User: The target is ribosome maturation factor RimM, from Pseudomonadota.

Target sequence: MSAATPADGVATASHMDTERPSRQQKTILLGRFTGAFGIRGQVKLESWTEPRDSIFRYQPWILRSADGAEREISGVRGKSSGKVVVADVPGVADRDAAEALRGTEILVSRAALPPPSAGEFYWVDLEDLQVVNLEGVDFGRVSHLFSTGANDVLVARGERERMIPFLEPDVIREVDFDAGRITVDWDADF

Starting minibinder sequence: SKERIKRVIKSNIEMLDEEDRQYIEDMLENGADPYEIFFILIEKILRENPEIRESEKHIKVIR

Modelled complex:
Amino acid sequence: MSAATPADGVATASHMDTERPSRQQKTILLGRFTGAFGIRGQVKLESWTEPRDSIFRYQPWILRSADGAEREISGVRGKSSGKVVVADVPGVADRDAAEALRGTEILVSRAALPPPSAGEFYWVDLEDLQVVNLEGVDFGRVSHLFSTGANDVLVARGERERMIPFLEPDVIREVDFDAGRITVDWDADF
Amino acid sequence: SKERIKRVIKSNIEMLDEEDRQYIEDMLENGADPYEIFFILIEKILRENPEIRESEKHIKVIR
């Protein structure tokens, strides 16, 4: 079996048998603690959800320390306050304990995310799908996506990188999760 | 098709500064290949908007 070796996901915290985790078994990095807020144990965090306080809707959280140790917590509450996202973390009651969380990553299981609405896709669900064009040319696999502000762009990595606008149905003709494949209307030369 | 790519180009051109926007518009007027223009456009957008790279791993939903 081919082992996909993502940067920091090699140490599989959820099980020892990790041929390739199912989409629901993936863990997804949502944010990182950035230090204590005040003296009563609140903790600042950087959130990569939209809106930023949606990070609190997706639980339990898996907290991953710099040494790779992971633990699960639930019941974290918080909100945005100006440009800062602040959490009340169970068991964290003073500034020293809150500061100790600095740098700890916040992940969730893919299963903690609700199903996407009809016609919508999570970016994380598209990653690692095969990309082929209408002529059957293999563009490799989805590495990641990004947004220009005007549209999303899918990056396929095969022999080389291709940046393909994610426009349905004009460019993205089919997303077939069972086959693990995205079919695109895109010229192989580009 | 080429017309689809031209529409994508025009939708994204606002992400560029004025000089690069004019450069892309000139390429369109001069009949350059829309696929080539799109590649150049995205490269310029990423250079001018480095925050896009910071958001690559965010949870996002595509409509």

Reply: All structures and binding effects discussed here are predicted by computation, not measured.

User: The first trial changes the binder from I to K at position 42, V to M at position 61 and I to K at position 62. What happens?

Reply: Predicted affinity decreases sharply, so the starting design remains the current lead. Originally, I42 in binder helix 3 rests against target F146 and M163. In the binder's tail, V61 meets target E120 and Y122, and I62 meets target W123 and F166. The mutant cannot be placed reliably. Charges beside hydrophobic surfaces may be costly, but no mutation is isolated.

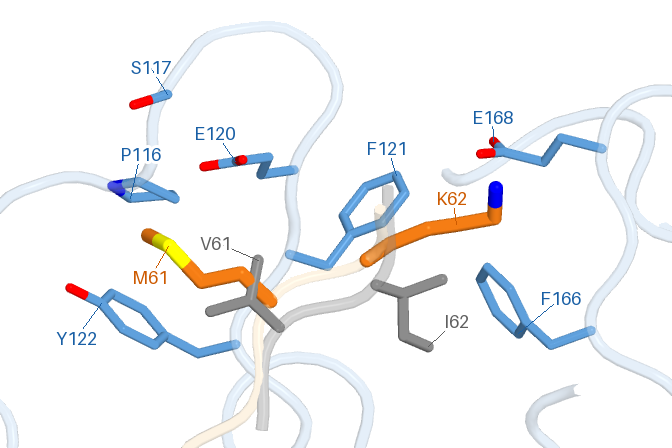
I to K at position 62 and V to M at position 61, with old side chains gray, new ones orange and target residues, including E120, F121 and F166, blue. Throughout, dashed lines are the polar contacts of just the one model drawn; the discussion ignores those that don't recur across predictions.

User: What about S to L at position 55, H to Y at position 58 and I to V at position 59?

Reply: This design is predicted to bind more weakly. Binder L55 only grazes the target, and Y58 keeps histidine's contact with target W48. The shorter V59 retains target L30, L113 and Y122 but loses I28, perhaps underfilling that hydrophobic patch.

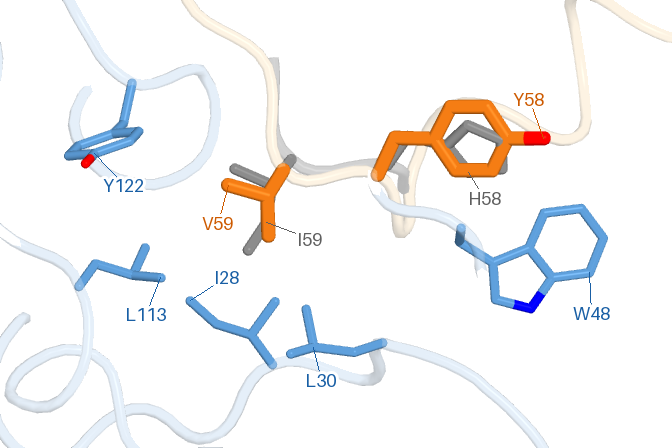
I to V at position 59 and H to Y at position 58, near target I28, L30 and W48.

User: And N to Q at position 12, I to V at position 42 and H to S at position 58?

Reply: Together they are expected to reduce affinity. In binder helix 1, N12 hydrogen-bonds to target T148 and N151, whereas Q12 reaches only N151. Binder V42 keeps isoleucine's partners, and S58 trades target W48 for a backbone hydrogen bond with V124.

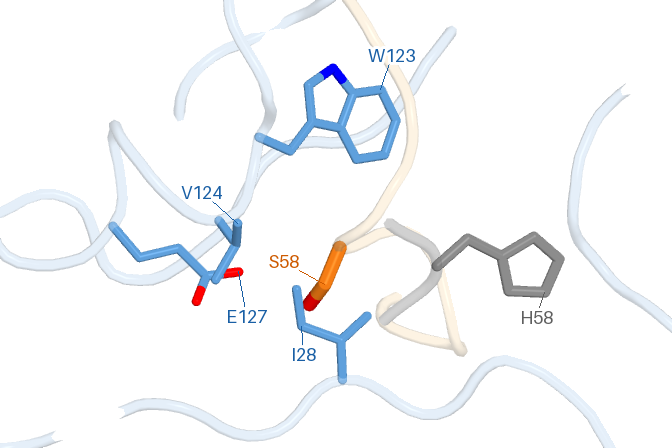
H to S at position 58 near target W123 and V124, with the old binder overlaid on the new pose.

User: How about I to F at position 59, V to G at position 61 and I to S at position 62?

Reply: Predicted affinity is about unchanged. Binder F59 loses target I28 but adds T49 and Y58. Binder G61 gives up target E120 and Y122, while S62 touches only target F121, without the former backbone bond. Gains and losses may cancel.

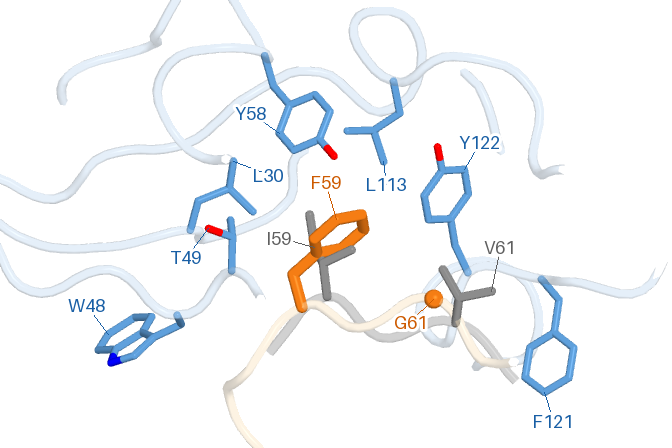
I to F at position 59 and V to G at position 61, near target T49, Y58 and Y122.

User: What does E to A at position 56 do alone?

Reply: It leaves predicted affinity essentially level, and the current lead stays. This binder loop position has no stable partner as glutamate, and alanine merely brushes target W123 and L145.

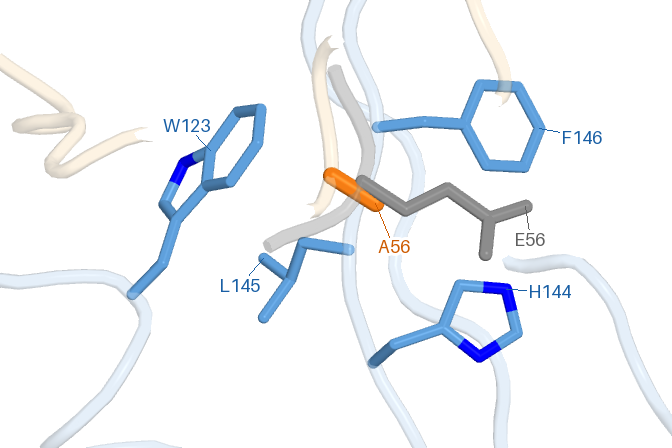
E to A at position 56, near target W123 and L145.

User: Next is N to Q at position 12, E to I at position 56 and V to F at position 61. The result?

Reply: Predicted affinity decreases. Binder Q12 keeps asparagine's hydrogen-bond partners, I56 finds target L29 and W48, and F61 adds target P116. These contacts do not explain the decline.

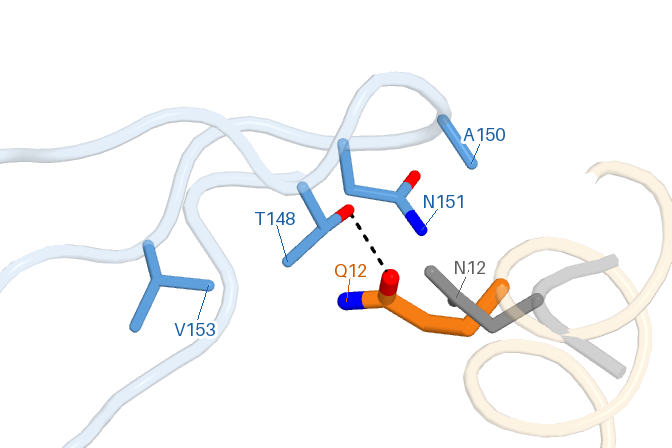
N to Q at position 12, near target T148 and N151.

User: What follows from V to R at position 8, F to K at position 38 and I to M at position 62?

Reply: The binder is predicted to bind far more weakly, and no dependable complex emerges. In the current lead, binder V8 lies against target L167, F38 against target P165 and W186, and I62 against target W123 and F166. Long, charged side chains at positions 8 and 38 plausibly suit those nonpolar surfaces poorly, though methionine may contribute too.

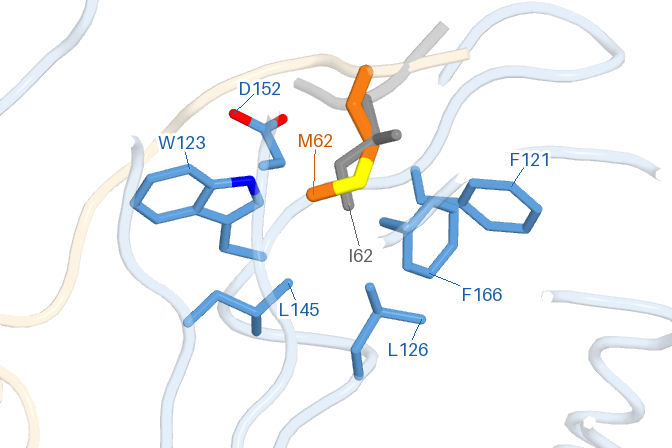
I to M at position 62, near target F121, W123 and F166.

User: And N to H at position 12, Y to R at position 35 and E to Y at position 56?

Reply: Predicted affinity probably decreases. Binder H12 hydrogen-bonds to target T148 but no longer to N151. Binder R35 keeps target W186 and F190 but loses D187, and may match those aromatic rings less well than tyrosine. Binder Y56 finds no lasting partner.

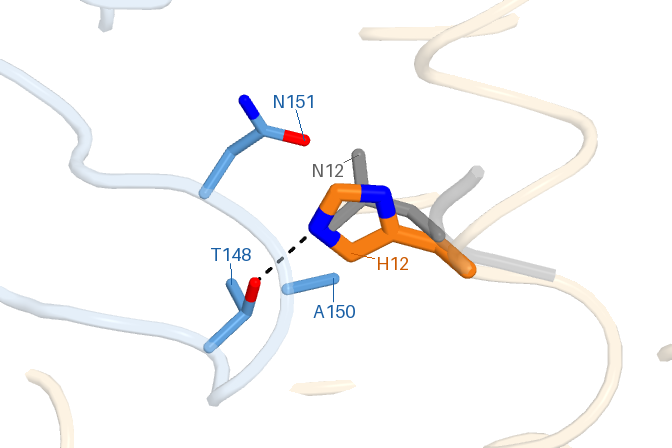
N to H at position 12, near target T148, A150 and N151.

User: What about I to Y at position 45?

Reply: This mutation is expected to reduce affinity. Isoleucine in binder helix 3 only skims target T148, while tyrosine presses against it and hydrogen-bonds to the target S147 backbone. Binder N12 loses its close fit against T148, so the larger ring may crowd it.

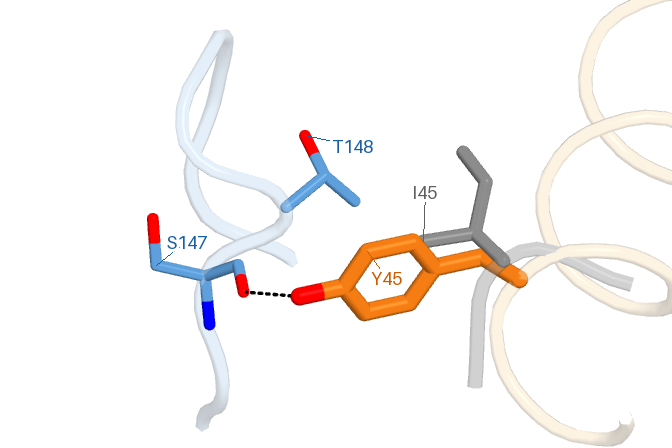
I to Y at position 45, near target S147 and T148.

User: How do N to W at position 12, E to Q at position 56 and H to T at position 58 fare?

Reply: Weaker binding is predicted. Binder W12 gains target V153 but forfeits the T148 hydrogen bond. Binder Q56 reaches target H144, and T58 nearly leaves target W48. The added contacts apparently fail to repay the losses.

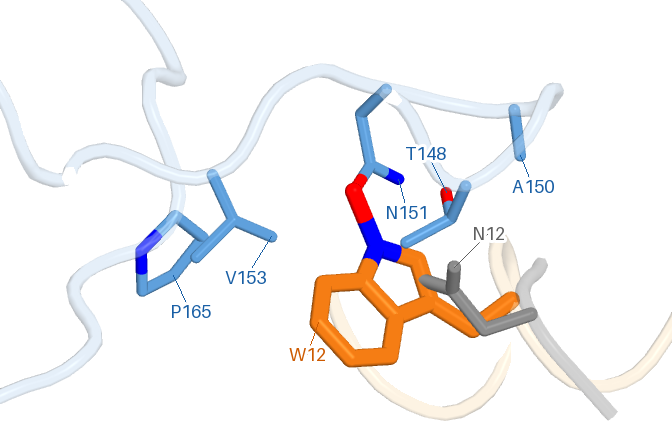
N to W at position 12, near target T148, N151 and V153.

User: And N to Q at position 12, H to I at position 58 and K to H at position 60?

Reply: Predicted affinity decreases. Binder I58 gains a backbone bond with target W48, and H60 keeps lysine's backbone pairing with target W123 while adding a hydrogen bond to it. Binder Q12 again loses target T148, a possible but unisolated cause.

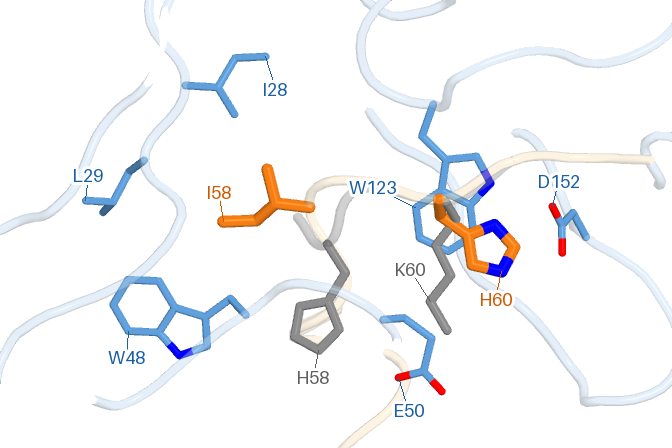
K to H at position 60 and H to I at position 58, near target W48 and W123.

User: What does V to A at position 8 do?

Reply: Predicted affinity increases greatly, and this becomes the current lead. Alanine still touches target L167, binder I5 now joins it there, and binder R4 and I5 gain backbone hydrogen bonds to target D170. The smaller side chain seems to let helix 1 settle more snugly. Binder R4 loses its salt bridge with D170, so that pairing appears dispensable.

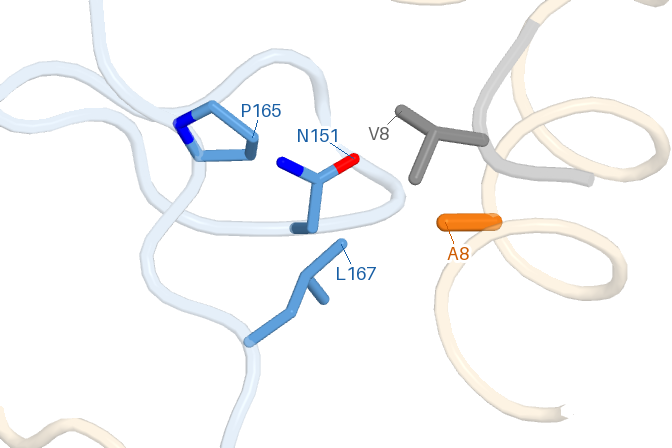
V to A at position 8, near target P165 and L167.

User: With A8 carried forward, what about N to D at position 12?

Reply: Predicted affinity holds about steady, so the current lead keeps N12. Aspartate preserves the hydrogen bonds to target T148 and N151 and also bonds to the A150 backbone. Its similarity to asparagine in size may explain the tolerance.

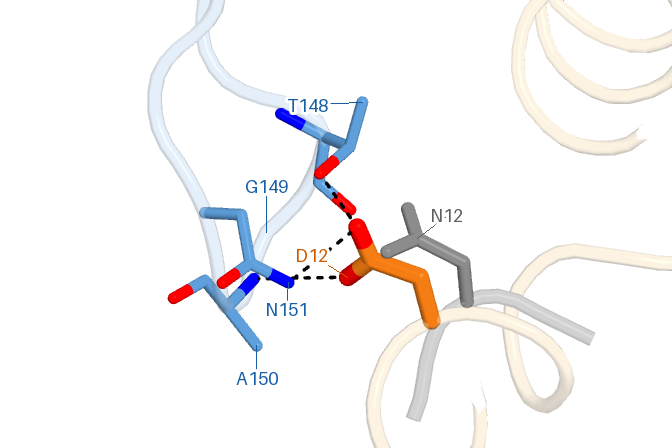
N to D at position 12, near target T148, A150 and N151.

User: And I to T at position 45?

Reply: This design is predicted to bind much more weakly. Threonine touches target T148, where isoleucine had no persistent contact, but binder I5 and Y35 lose hydrogen bonds to target D170. Isoleucine may help position the binder's helices, an indirect role that the smaller, polar threonine could fill poorly.

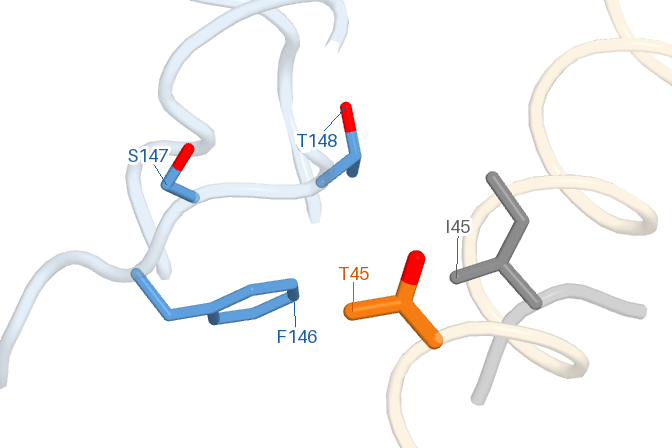
I to T at position 45, near target F146 and T148.

User: What comes of I to Q at position 42, H to K at position 58 and V to K at position 61?

Reply: The combination is expected to enhance affinity, and all three join A8 in the current lead. Binder Q42 keeps contact with target M163, and its amide adds a hydrogen bond to that residue's backbone. Binder K58 stays against target W48. Binder K61 retains target Y122, adds F121 and forms a salt bridge with E120. The new polar pairings plausibly help, though their shares cannot be separated.

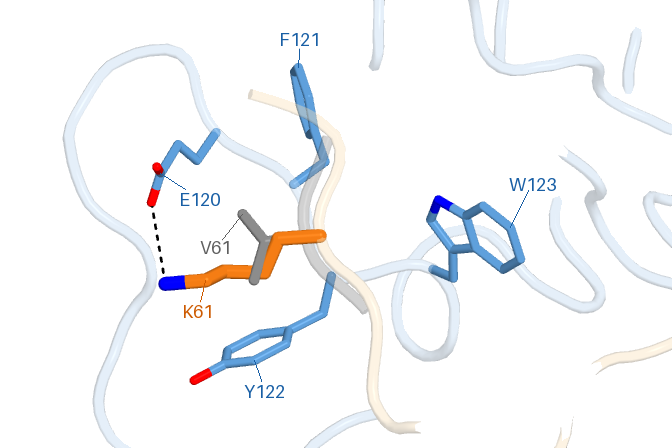
V to K at position 61, near target E120, F121 and Y122.

User: From there, what about K to L at position 44, E to S at position 56 and I to F at position 59?

Reply: Predicted affinity decreases. Binder position 44 still has no regular partner, S56 gains target H144, and F59 adds target I28, T49, Y58 and L113. Elsewhere, binder R4 slips off target L167 and binder F39 off target W186, so a fuller tail interface may come at the helices' expense.

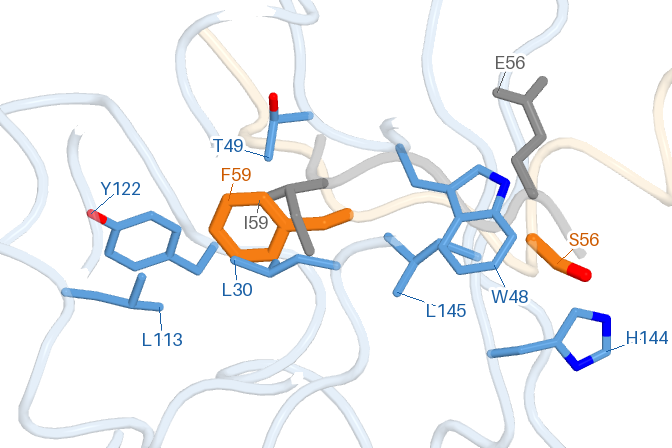
I to F at position 59 and E to S at position 56, near target L30, Y122 and H144.

User: How does R to M at position 4 fare?

Reply: It is expected to reduce affinity greatly. Arginine lies along target L167 and E168. Methionine leaves both for target D170, keeping the backbone hydrogen bond there. Losing a positive charge beside this acidic loop may also matter.

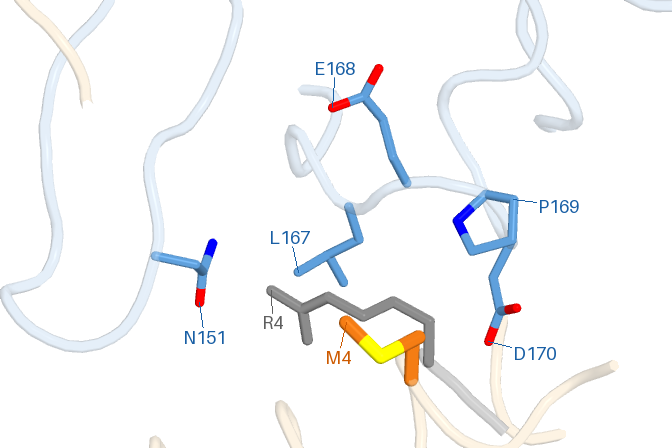
R to M at position 4, near target L167, E168 and D170.

User: And K to M at position 58, K to E at position 61 and R to Y at position 63?

Reply: Far weaker binding is predicted. Binder K61 and R63 both form salt bridges with target E120. The mutations remove these and put E61 beside that like charge, suggesting repulsion. Binder M58 adds target E50 and W123, but the binder shifts and its R4 loses hold of target L167, E168 and D170.

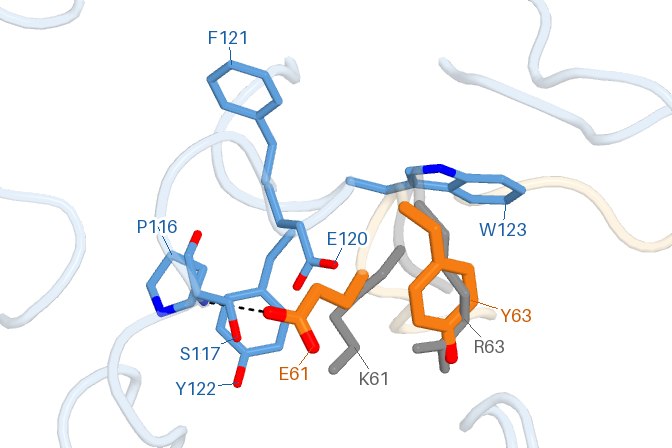
K to E at position 61 and R to Y at position 63, near target E120 and Y122.

User: Which design is best overall?

Reply: The current lead is, with V to A at position 8, I to Q at position 42, H to K at position 58 and V to K at position 61. It is predicted to bind far more tightly than the start, with a confidently modelled interface.

Final sequence: SKERIKRAIKSNIEMLDEEDRQYIEDMLENGADPYEIFFILQEKILRENPEIRESEKKIKKIR

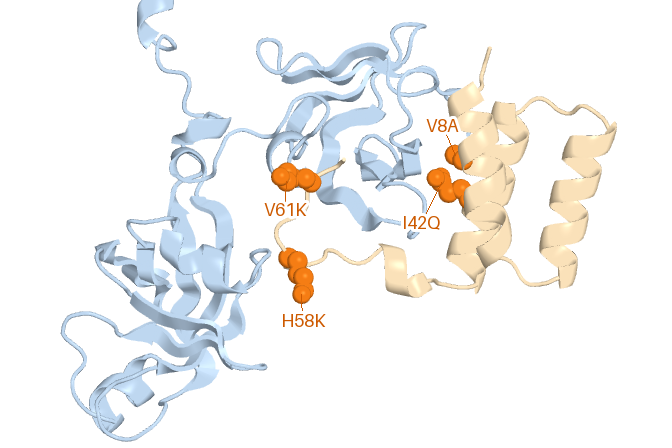
The final complex, with the target pale blue, the binder pale orange and side chains that differ from the start as orange spheres.

User: What does this target want from a binder?

Reply: In binder helix 1, the predictions favor a small alanine at position 8 against target L167, the clearest single gain. They also favor arginine at position 4 beside target E168, and asparagine or aspartate at position 12 for target T148 and N151. In helix 3, the best model uses aromatic Y35, F38 and F39 to cover target P165, W186 and F190, and glutamine at position 42 to bond with target M163. The binder's tail pairs its backbone with target W48, F121 and W123, sets hydrophobic I59 against target L30 and Y122, and offers positive residues at positions 61 and 63 to target E120.

The predictions disfavor methionine at binder position 4, and tyrosine or threonine in place of I45, despite that residue's scant target contact. Less certainly, because the evidence comes from combined mutations, they argue against larger residues at position 12, positive charges at positions 8 and 38, and a negative charge facing target E120.